# An antibody Fv against the C-terminal domain of a Bacillota phosphorylase-type protein

The surface this antibody covers is made mostly of beta strands and adjoining loops, with a mix of aromatic, small polar and charged side chains. It belongs to a 1,3-beta-galactosyl-N-acetylhexosamine phosphorylase C-terminal domain-containing protein from Bacillota, and the sequence used may be just one domain of that protein.

Target: MQCLYQAHDEESLHKWFSSNFNVEVRAYVKNGNYCVVNNTYEPQFTTVYKGDGTSFDLDLEANEIIWYEI

Starting Fv: VH: QVQLPESGPRLVKPSETLSLTCSVSGELDPSDVYEWTWIRQHPGKGLEWIGNIISEAFQYYSPSLKTRLTISIDTSKNQFYLRLNSATAADTAVYYCARKVTKYVSPGRYLKYYDVWGQGTTVTVSS VL: DIVMTQSPLSLPVTPGEPASISCRSSQSLLDSNGNSLLDWYLQKPGQSPQLLIYLASNRFSGVPDRFSGSGSGTYFTLKISRVEAEDVGVYYCMQHLQLPATFGQGTKVEIK

A model of the two together, with the target as the first chain:
């Protein structure tokens, strides 16, 4: 059984994911936004996968949280 | 040197499950991001990307196969797997595993490439 | 899905002569960092594909400098300055900006 971290209110949505384990993605699809969170004391780099199959790369400072619109 | 040998049965009967293993050998750079990928090539045809796995939590499957496809990983064995349910003759192909690398160079600068492919394994779906 | 279109599909060549293969995408392949996520591969007879060019124009390690890639966005070119007998095979472009990644149909290069 796979644990999902993102909202799952539509069948066509793909998982939201950060490839770096030290960086978390939280998607709030009903509200139309998501955030990417670096909960470490070191700068982090990751690839963010969005629910539609697209992705982007992101640098995060220590403890940084960045909000995006879907 | 990283290698990705594929293994599994060469003959699969229609309606049965096609199952393959990709064994990952060699050192990985912990600062890089890797995506473990299955790609297939039908007889006399071009290449078709079919799915990937980054971790137990993330897989992406080609829409054409998504209802029948499962990709999984066992990091303790350095292996990832392909299962394709309800096989038909249309699934006859050479199956490749491949690795995509995302390498961090500097802020805002990343290299992305598929650098390592397995040798390929031929799977025939036939009565 | 992003459709990739290669031209020509068949390319007979004379050794020592230049060769050029084009690849066009149905959508821009530029990512947020300004890179075009377009690779070129060679599949020699009986072998698995091998990477030649990544990010449209970067030659992969060990690839001879007679191979070069150019282009951005939706139109890309692979050039071989002087074809050698070992260069025969099928050349593929591939985009991996958007999942599923997609390939061109391939260009078969052979000695005439």
């Amino acid at each position: 059984m796979q644990c999902l971290y993102q909202a799952h209110d539509e069948e066509s949505l793909h998982k939201w994911f950060s490839s770096n384990f030290n960086v978390e993605v939280r998607a709030y699809v009903k509200n139309g936004n998501y955030c990417v969170v670096n909960n470490t004391y070191e700068p982090q780099f990751t690839t963010v996968y969005k629910g539609d199959g697209t992705s982007f790369d992101l640098d995060l400072e220590a403890n940084e949280i960045i909000w995006y619109e879907i | 040197q990283v290698q990705l040998p594929e293994s599994g049965p060469r003959l699969v009967k229609p309606s049965e499950t096609l199952s393959l293993t990709c064994s990952v050998s060699g050192e990985l750079d912990p600062s890089d991001v890797y995506e473990w990928t299955w790609i297939r090539q039908h007889p006399g045809k071009g290449l078709e990307w079919i799915g990937n796995i980054i971790s137990e939590a993330f897989q992406y499957y080609s829409p054409s196969l998504k209802t029948r496809l499962t990709i999984s990983i066992d990091t303790s064995k350095n292996q990832f797997y392909l299962r394709l349910n309800s096989a038909t003759a249309a699934d006859t192909a050479v199956y490749y595993c491949a690795r995509k690398v995302t390498k961090y160079v500097s802020p805002g600068r990343y290299l992305k490439y598929y650098d390592v492919w397995g040798q390929g394994t031929t799977v025939t779906v036939s009565s | 899905d992003i459709v990739m279109t290669q031209s020509p599909l068949s390319l007979p060549v004379t050794p020592g002569e230049p060769a050029s293969i084009s690849c066009r995408s149905s959508q821009s392949l530029l990512d947020s960092n300004g890179n075009s996520l377009l690779d070129w591969y060679l599949q020699k007879p009986g072998q698995s594909p091998q990477l030649l060019i990544y990010l449209a124009s970067n030659r992969f390690s060990g690839v001879p400098d007679r191979f070069s890639g150019s282009g951005s966005g939706t139109y890309f070119t692979l050039k071989i300055s002087r074809v050698e007998a070992e260069d025969v095979g099928v050349y593929y472009c591939m985009q991996h900006l958007q999942l599923p990644a997609t390939f061109g149909q391939g260009t078969k290069v052979e000695i005439k």

All structures and binding effects here are computed, and confirming them would take experiments. Binder residues carry H: for the heavy chain or L: for the light chain, and target residues have no prefix. Numbering runs sequentially along each chain rather than by an antibody scheme. Each trial modifies the best design so far, the incumbent, and is compared with it.

1. L:D31->L replaces an acid in CDR-L1 with a hydrophobic side chain. The starting design has no reliable placement on the target, so the aspartate has no contacts to assign. The variant ranks lower, and the start remains the incumbent. The variant's placement is also uncertain, leaving no structural explanation.

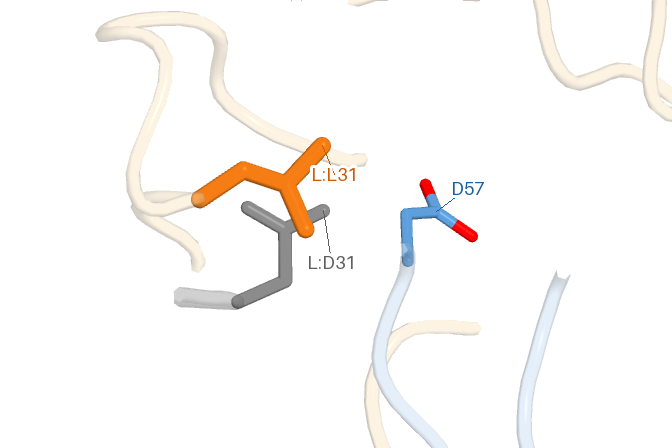
L:D31->L near D57, with the old side chain in gray, the new one in orange and the target in blue. These views use one predicted model apiece and draw its polar contacts as dashes; the text counts only contacts that most of the models share.

2. H:Y110->R puts a positive charge in CDR-H3, in place of a tyrosine whose contacts are likewise undefined. Predicted binding is far stronger, and this becomes the incumbent. The Fv now takes a well-defined position, with H:R110 lying against D57, hydrogen bonding to the backbone of L58 and forming a salt bridge with D59. Arginine probably suits this acidic strand because it offers reach, charge and hydrogen-bond donors together.

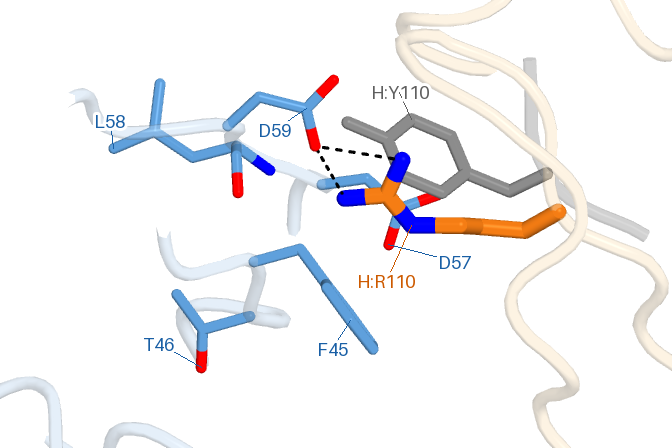
H:Y110->R with F45, T46, D57, L58 and D59.

3. H:Y104->T and H:R110->E both alter CDR-H3, where the tyrosine rests on F45 and the arginine engages D57, L58 and D59. The pair ranks far lower and is dropped. No dependable binding mode remains. A glutamate facing two aspartates is likely to be repelled, though losing the aromatic ring may also contribute.

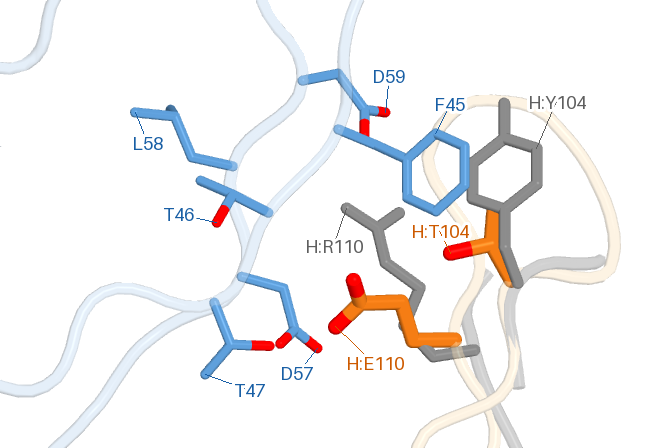
H:R110->E and H:Y104->T, overlaid on the earlier design's pose, with F45, D57, L58 and D59.

4. H:V33->Y enlarges a CDR-H1 residue that touches S19, while H:F58->L removes a CDR-H2 ring that lies against F17 and Y49. The variant is predicted to bind far more weakly, so the incumbent stays. The Fv can no longer be placed with confidence. Crowding near S19 and lost aromatic packing are both plausible causes, and this trial cannot separate them.

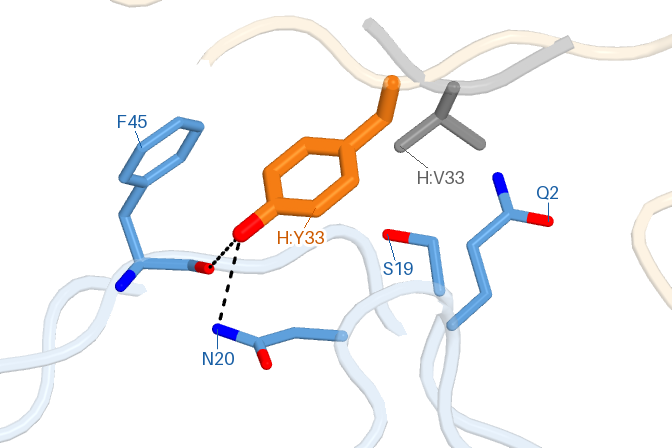
H:V33->Y with Q2, S19, N20 and F45.

5. H:K112->V exchanges the CDR-H3 lysine that forms a salt bridge with D57 for a short, branched hydrophobe. Predicted binding is far weaker, and the lysine is kept. The complex loses its defined arrangement even with H:R110 present. Valine cannot pair with a carboxylate, which suggests that the acidic strand needs this positive partner as well.

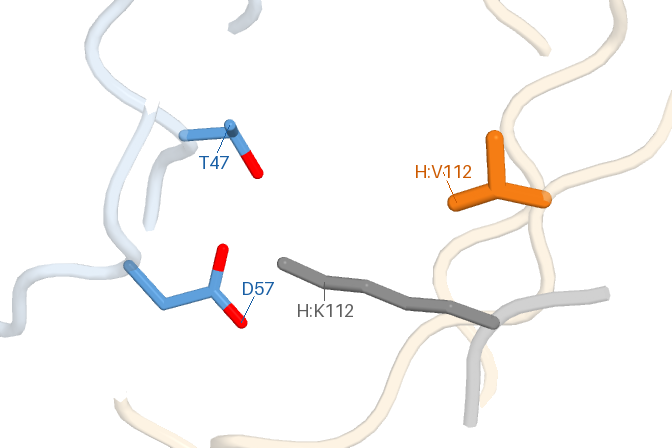
H:K112->V with T47 and D57.

6. H:Y104->F takes the hydroxyl off the ring that meets F45, and L:S32->G removes a CDR-L1 side chain that hydrogen bonds to the backbone of D57. Together they rank far lower, and neither is retained. H:F104 still meets F45, but L:G32 makes no consistent contact, and L:L99 loses both its packing and its backbone hydrogen bond with G53. Meanwhile H:F58 reaches H14, and H:R110 bonds to the backbone of T46. A loosened light chain may explain the drop, although the missing hydroxyl could matter too.

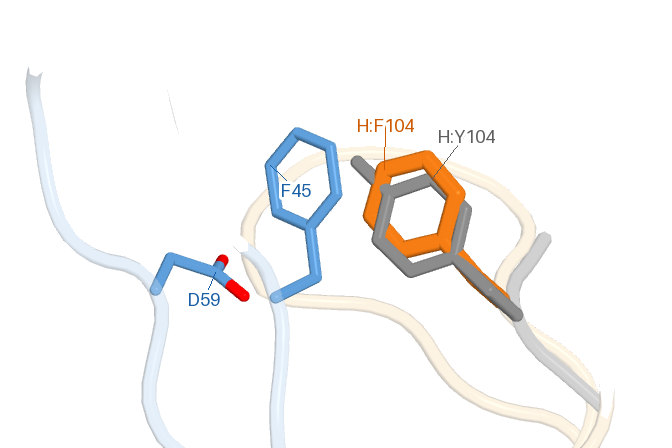
H:Y104->F with F45 and D59.

7. H:P107->R replaces a CDR-H3 proline that only grazes D59, and L:Q98->K replaces a CDR-L3 glutamine resting on T54. This design is predicted to bind more tightly, and both substitutions pass into the incumbent. H:R107 lies along D59 and forms a salt bridge with E61, while L:K98 keeps the T54 contact. Extending the charge pairing to E61 is the most visible explanation, but the lysine's added charge may also help near an acidic surface.

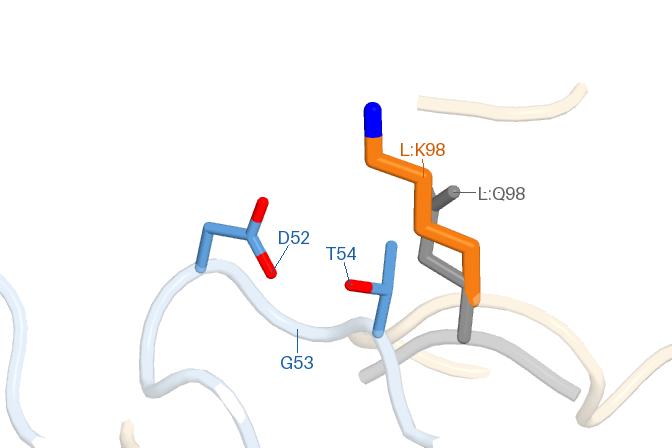
L:Q98->K with D52, G53 and T54.

8. H:F58->R puts a long cation in place of the ring that contacts F17 and Y49. Predicted binding is essentially unchanged, and the incumbent keeps phenylalanine. The arginine lies against H14 and F17 and hydrogen bonds to the backbone of H14, while this position's contact with Y49 and that of H:A57 with F17 disappear. The gains seem roughly to offset the losses.

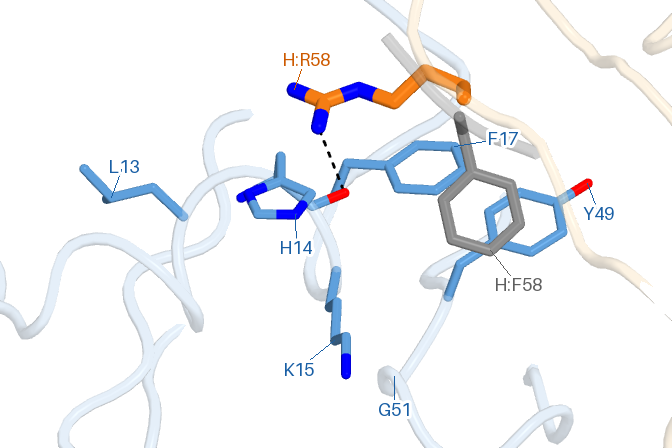
H:F58->R with H14, K15, F17 and Y49.

9. H:E35->L changes a CDR-H1 glutamate that both touches Y49 and hydrogen bonds to it. The design ranks far lower and is set aside. It has no settled position on the target. Leucine offers similar bulk but cannot accept a hydrogen bond through its side chain, so the polar link to Y49 is probably important.

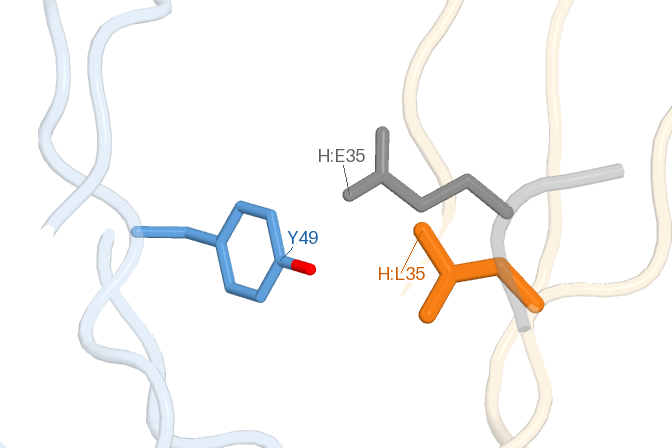
H:E35->L beside Y49.

10. H:R110->Y and H:K112->Y put aromatic rings where the incumbent has salt bridges to D59 and D57, respectively. The result is far weaker predicted binding, and both basic residues stay. No reliable complex emerges, in keeping with the starting tyrosine at H:110 and the valine at H:112. Apparently H:R107 cannot hold the acidic stretch without them.

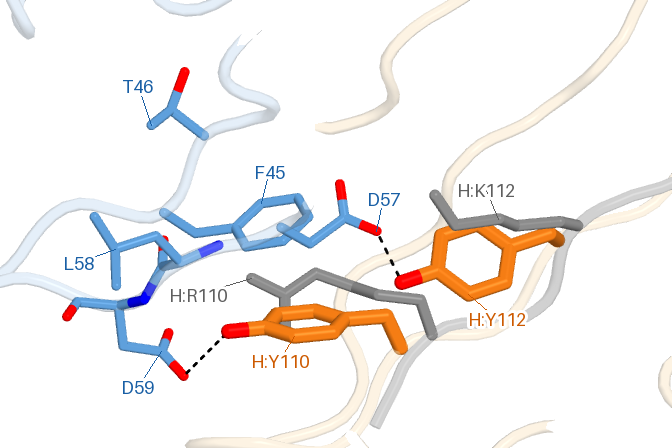
H:R110->Y and H:K112->Y with F45, D57, L58 and D59.

11. H:Y104->Q swaps the ring on F45 for a flexible amide. This variant is predicted to bind more weakly and is not carried forward. Glutamine still touches F45, and H:T102 and H:R110 now do so too. These extra contacts presumably fall short of what two aromatic rings gain by packing together.

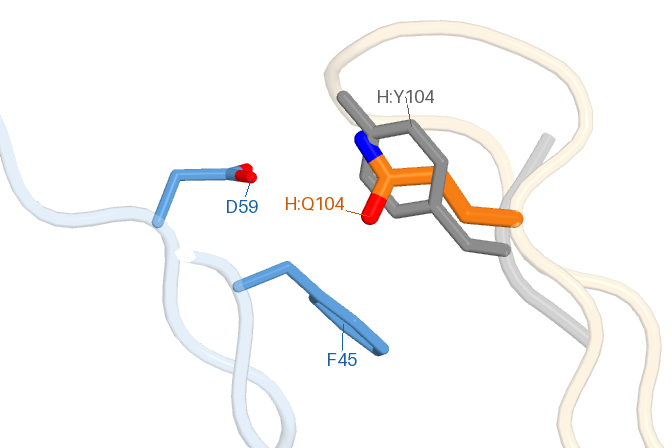
H:Y104->Q with F45 and D59.

12. H:Y104->W puts a larger ring in place of the same tyrosine against F45. It ranks lower, leaving the incumbent unchanged. Tryptophan keeps the F45 contact and adds a hydrogen bond to D59, so the contacts alone do not explain the loss. The bulkier ring may simply fit less well.

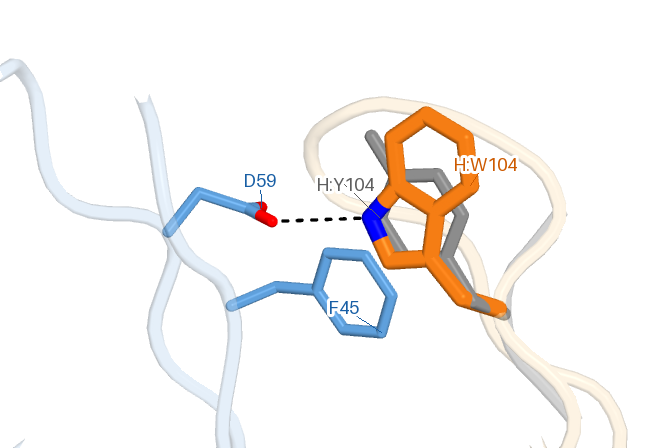
H:Y104->W with F45 and D59.

13. H:R107->K shortens the cation that lies along D59 and pairs with E61, while L:D31->G removes an acid close to the similarly charged D57. Predicted binding is far weaker, and both are discarded. The Fv's position becomes uncertain, even though the positive charge is kept and an apparent repulsion removed. Lysine may reach E61 poorly, or glycine may make CDR-L1 too flexible.

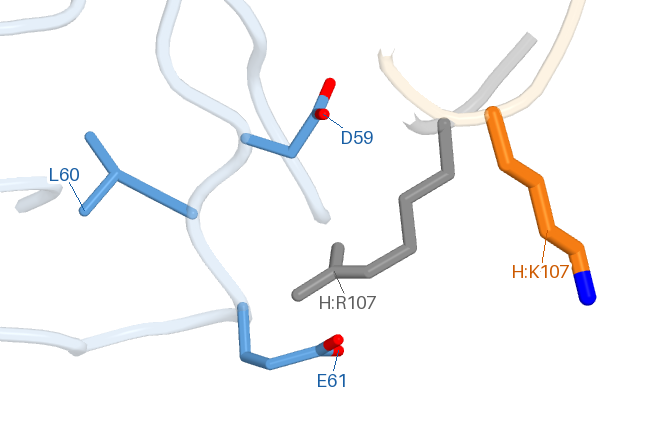
H:R107->K, overlaid on the earlier design's pose, with D59, L60 and E61.

14. H:R107->Y trades the arginine contacting D59 and E61 for a neutral aromatic residue. The variant ranks lower, so arginine remains. Tyrosine still lies against D59 but makes no salt bridge with E61. This suggests that the charge pair adds something beyond packing.

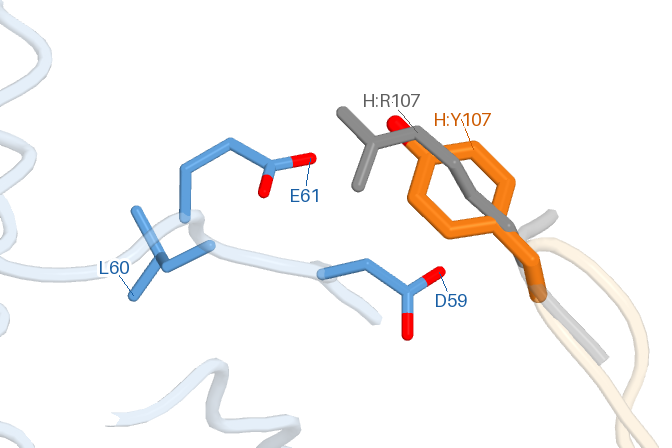
H:R107->Y with D59, L60 and E61.

15. H:E35->M replaces the hydrogen-bond partner of Y49, and L:D31->R reverses the charge next to D57. The pair is predicted to bind far more weakly and is rejected. The Fv adopts a different pose, with H:M35 against N63 and L:R31 touching P43 and forming a salt bridge with D59. Losing the Y49 link, adding a rival partner for D59, or both could favor this rearrangement. The new salt bridge belongs to a different interface, so it cannot be counted as an addition to the old one.

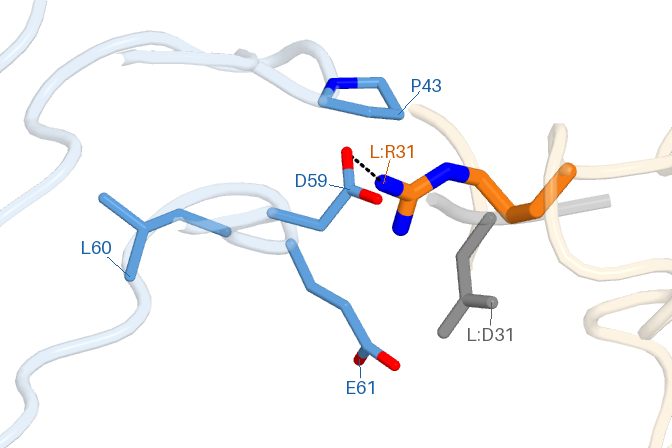
L:D31->R, with the old binder overlaid on the new pose, near P43, D59, L60 and E61.

16. H:I54->M changes a branched CDR-H2 residue seated against F17 and Y49, and L:N33->S shortens a CDR-L1 residue that hydrogen bonds to D57. The design ranks far below the incumbent, which stands. Methionine keeps both aromatic contacts and reaches S19, but H:A57 leaves F17 and H:F58 leaves Y49. L:S33 only brushes D57. Either the lost hydrogen bond or the disturbed CDR-H2 packing could be responsible.

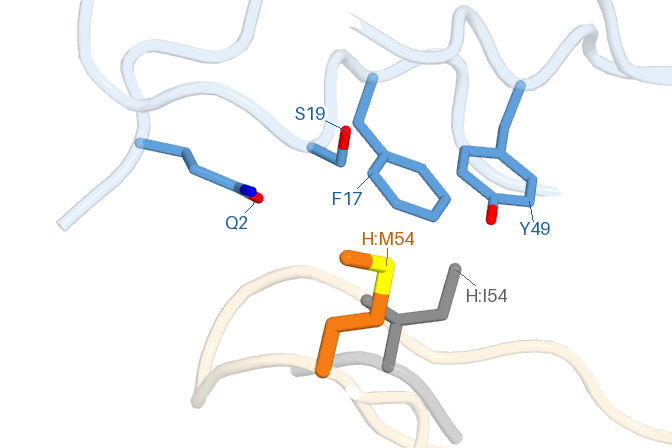
H:I54->M with Q2, F17, S19 and Y49.

17. H:I54->V trims the isoleucine against F17 and Y49, and H:A57->E replaces a nearby alanine that touches F17. Predicted binding is stronger, making this the incumbent. H:V54 retains both aromatic contacts, while H:E57 hardly meets F17. Around them, H:V33 gains contact with Y49, H:S55 with F17 and H:F58 with K50. The smaller valine may let its neighbors settle closer, but its effect cannot be separated from the glutamate's.

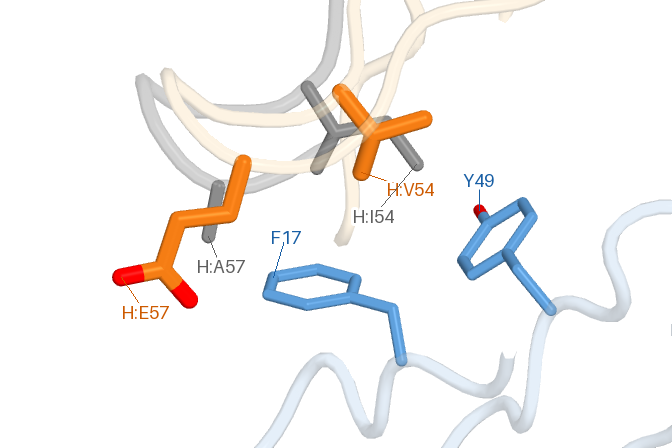
H:I54->V and H:A57->E with F17 and Y49.

18. H:R107->L puts a branched hydrophobe where arginine lies along D59 and pairs with E61. The variant ranks far lower and is not kept. It has no trustworthy placement on the target. The lost salt bridge is probably only part of the reason, since proline and tyrosine both allow a defined pose without it. Leucine may also sit poorly beside the carboxylates.

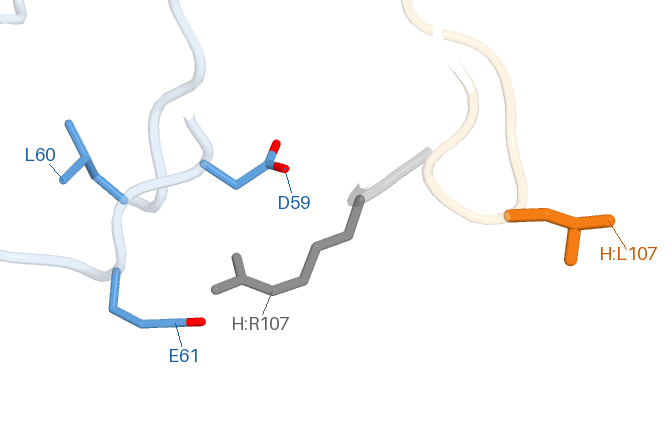
H:R107->L, overlaid on the earlier design's pose, with D59, L60 and E61.

The best design overall comes from trial 17 and carries H:I54->V, H:A57->E, H:P107->R, H:Y110->R and L:Q98->K. It ranks far higher than the start and has a confidently predicted interface.

Final Fv: VH: QVQLPESGPRLVKPSETLSLTCSVSGELDPSDVYEWTWIRQHPGKGLEWIGNIVSEEFQYYSPSLKTRLTISIDTSKNQFYLRLNSATAADTAVYYCARKVTKYVSRGRRLKYYDVWGQGTTVTVSS VL: DIVMTQSPLSLPVTPGEPASISCRSSQSLLDSNGNSLLDWYLQKPGQSPQLLIYLASNRFSGVPDRFSGSGSGTYFTLKISRVEAEDVGVYYCMQHLKLPATFGQGTKVEIK

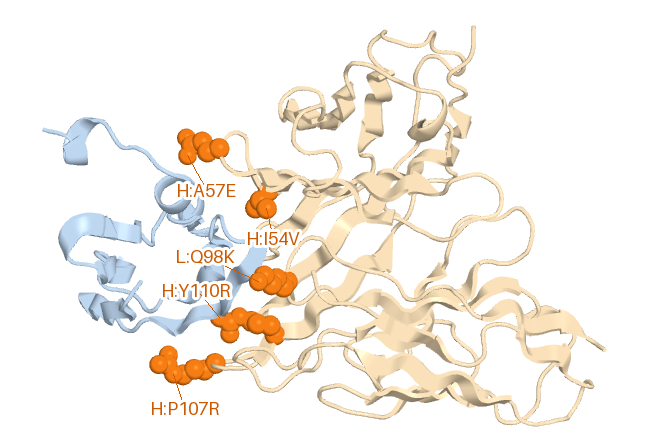
The whole final complex, with the target in pale blue, the binder in pale orange and side chains that differ from the start as orange spheres.

Above all, the predictions favor long, positive CDR-H3 side chains along the target's acidic stretch: H:K112 for D57, H:R110 for D59 and the backbone of L58, and H:R107 for E61. Single substitutions support each of these choices. The backbone of H:G108 adds a hydrogen bond to D59, and at H:104 tyrosine is preferred over glutamine or tryptophan against F45.

Around F17 and Y49, the favored arrangement is close packing with a polar anchor. H:E35 hydrogen bonds to Y49, the compact H:V33 and H:V54 pack alongside, and H:F58 covers both rings, although arginine does about as well there. H:Y60 and L:L99 hold the loop around G53, L:K98 rests on T54, and L:N33 hydrogen bonds to D57.

The predictions argue against neutralizing the basic CDR-H3 residues or making H:35 hydrophobic. Enlarging H:V33 and shortening L:S32 or L:N33 also look unfavorable, though that evidence comes only from paired substitutions. Even L:D31, despite sitting near another acid, is best left alone on this evidence, since every design that replaces it ranks lower.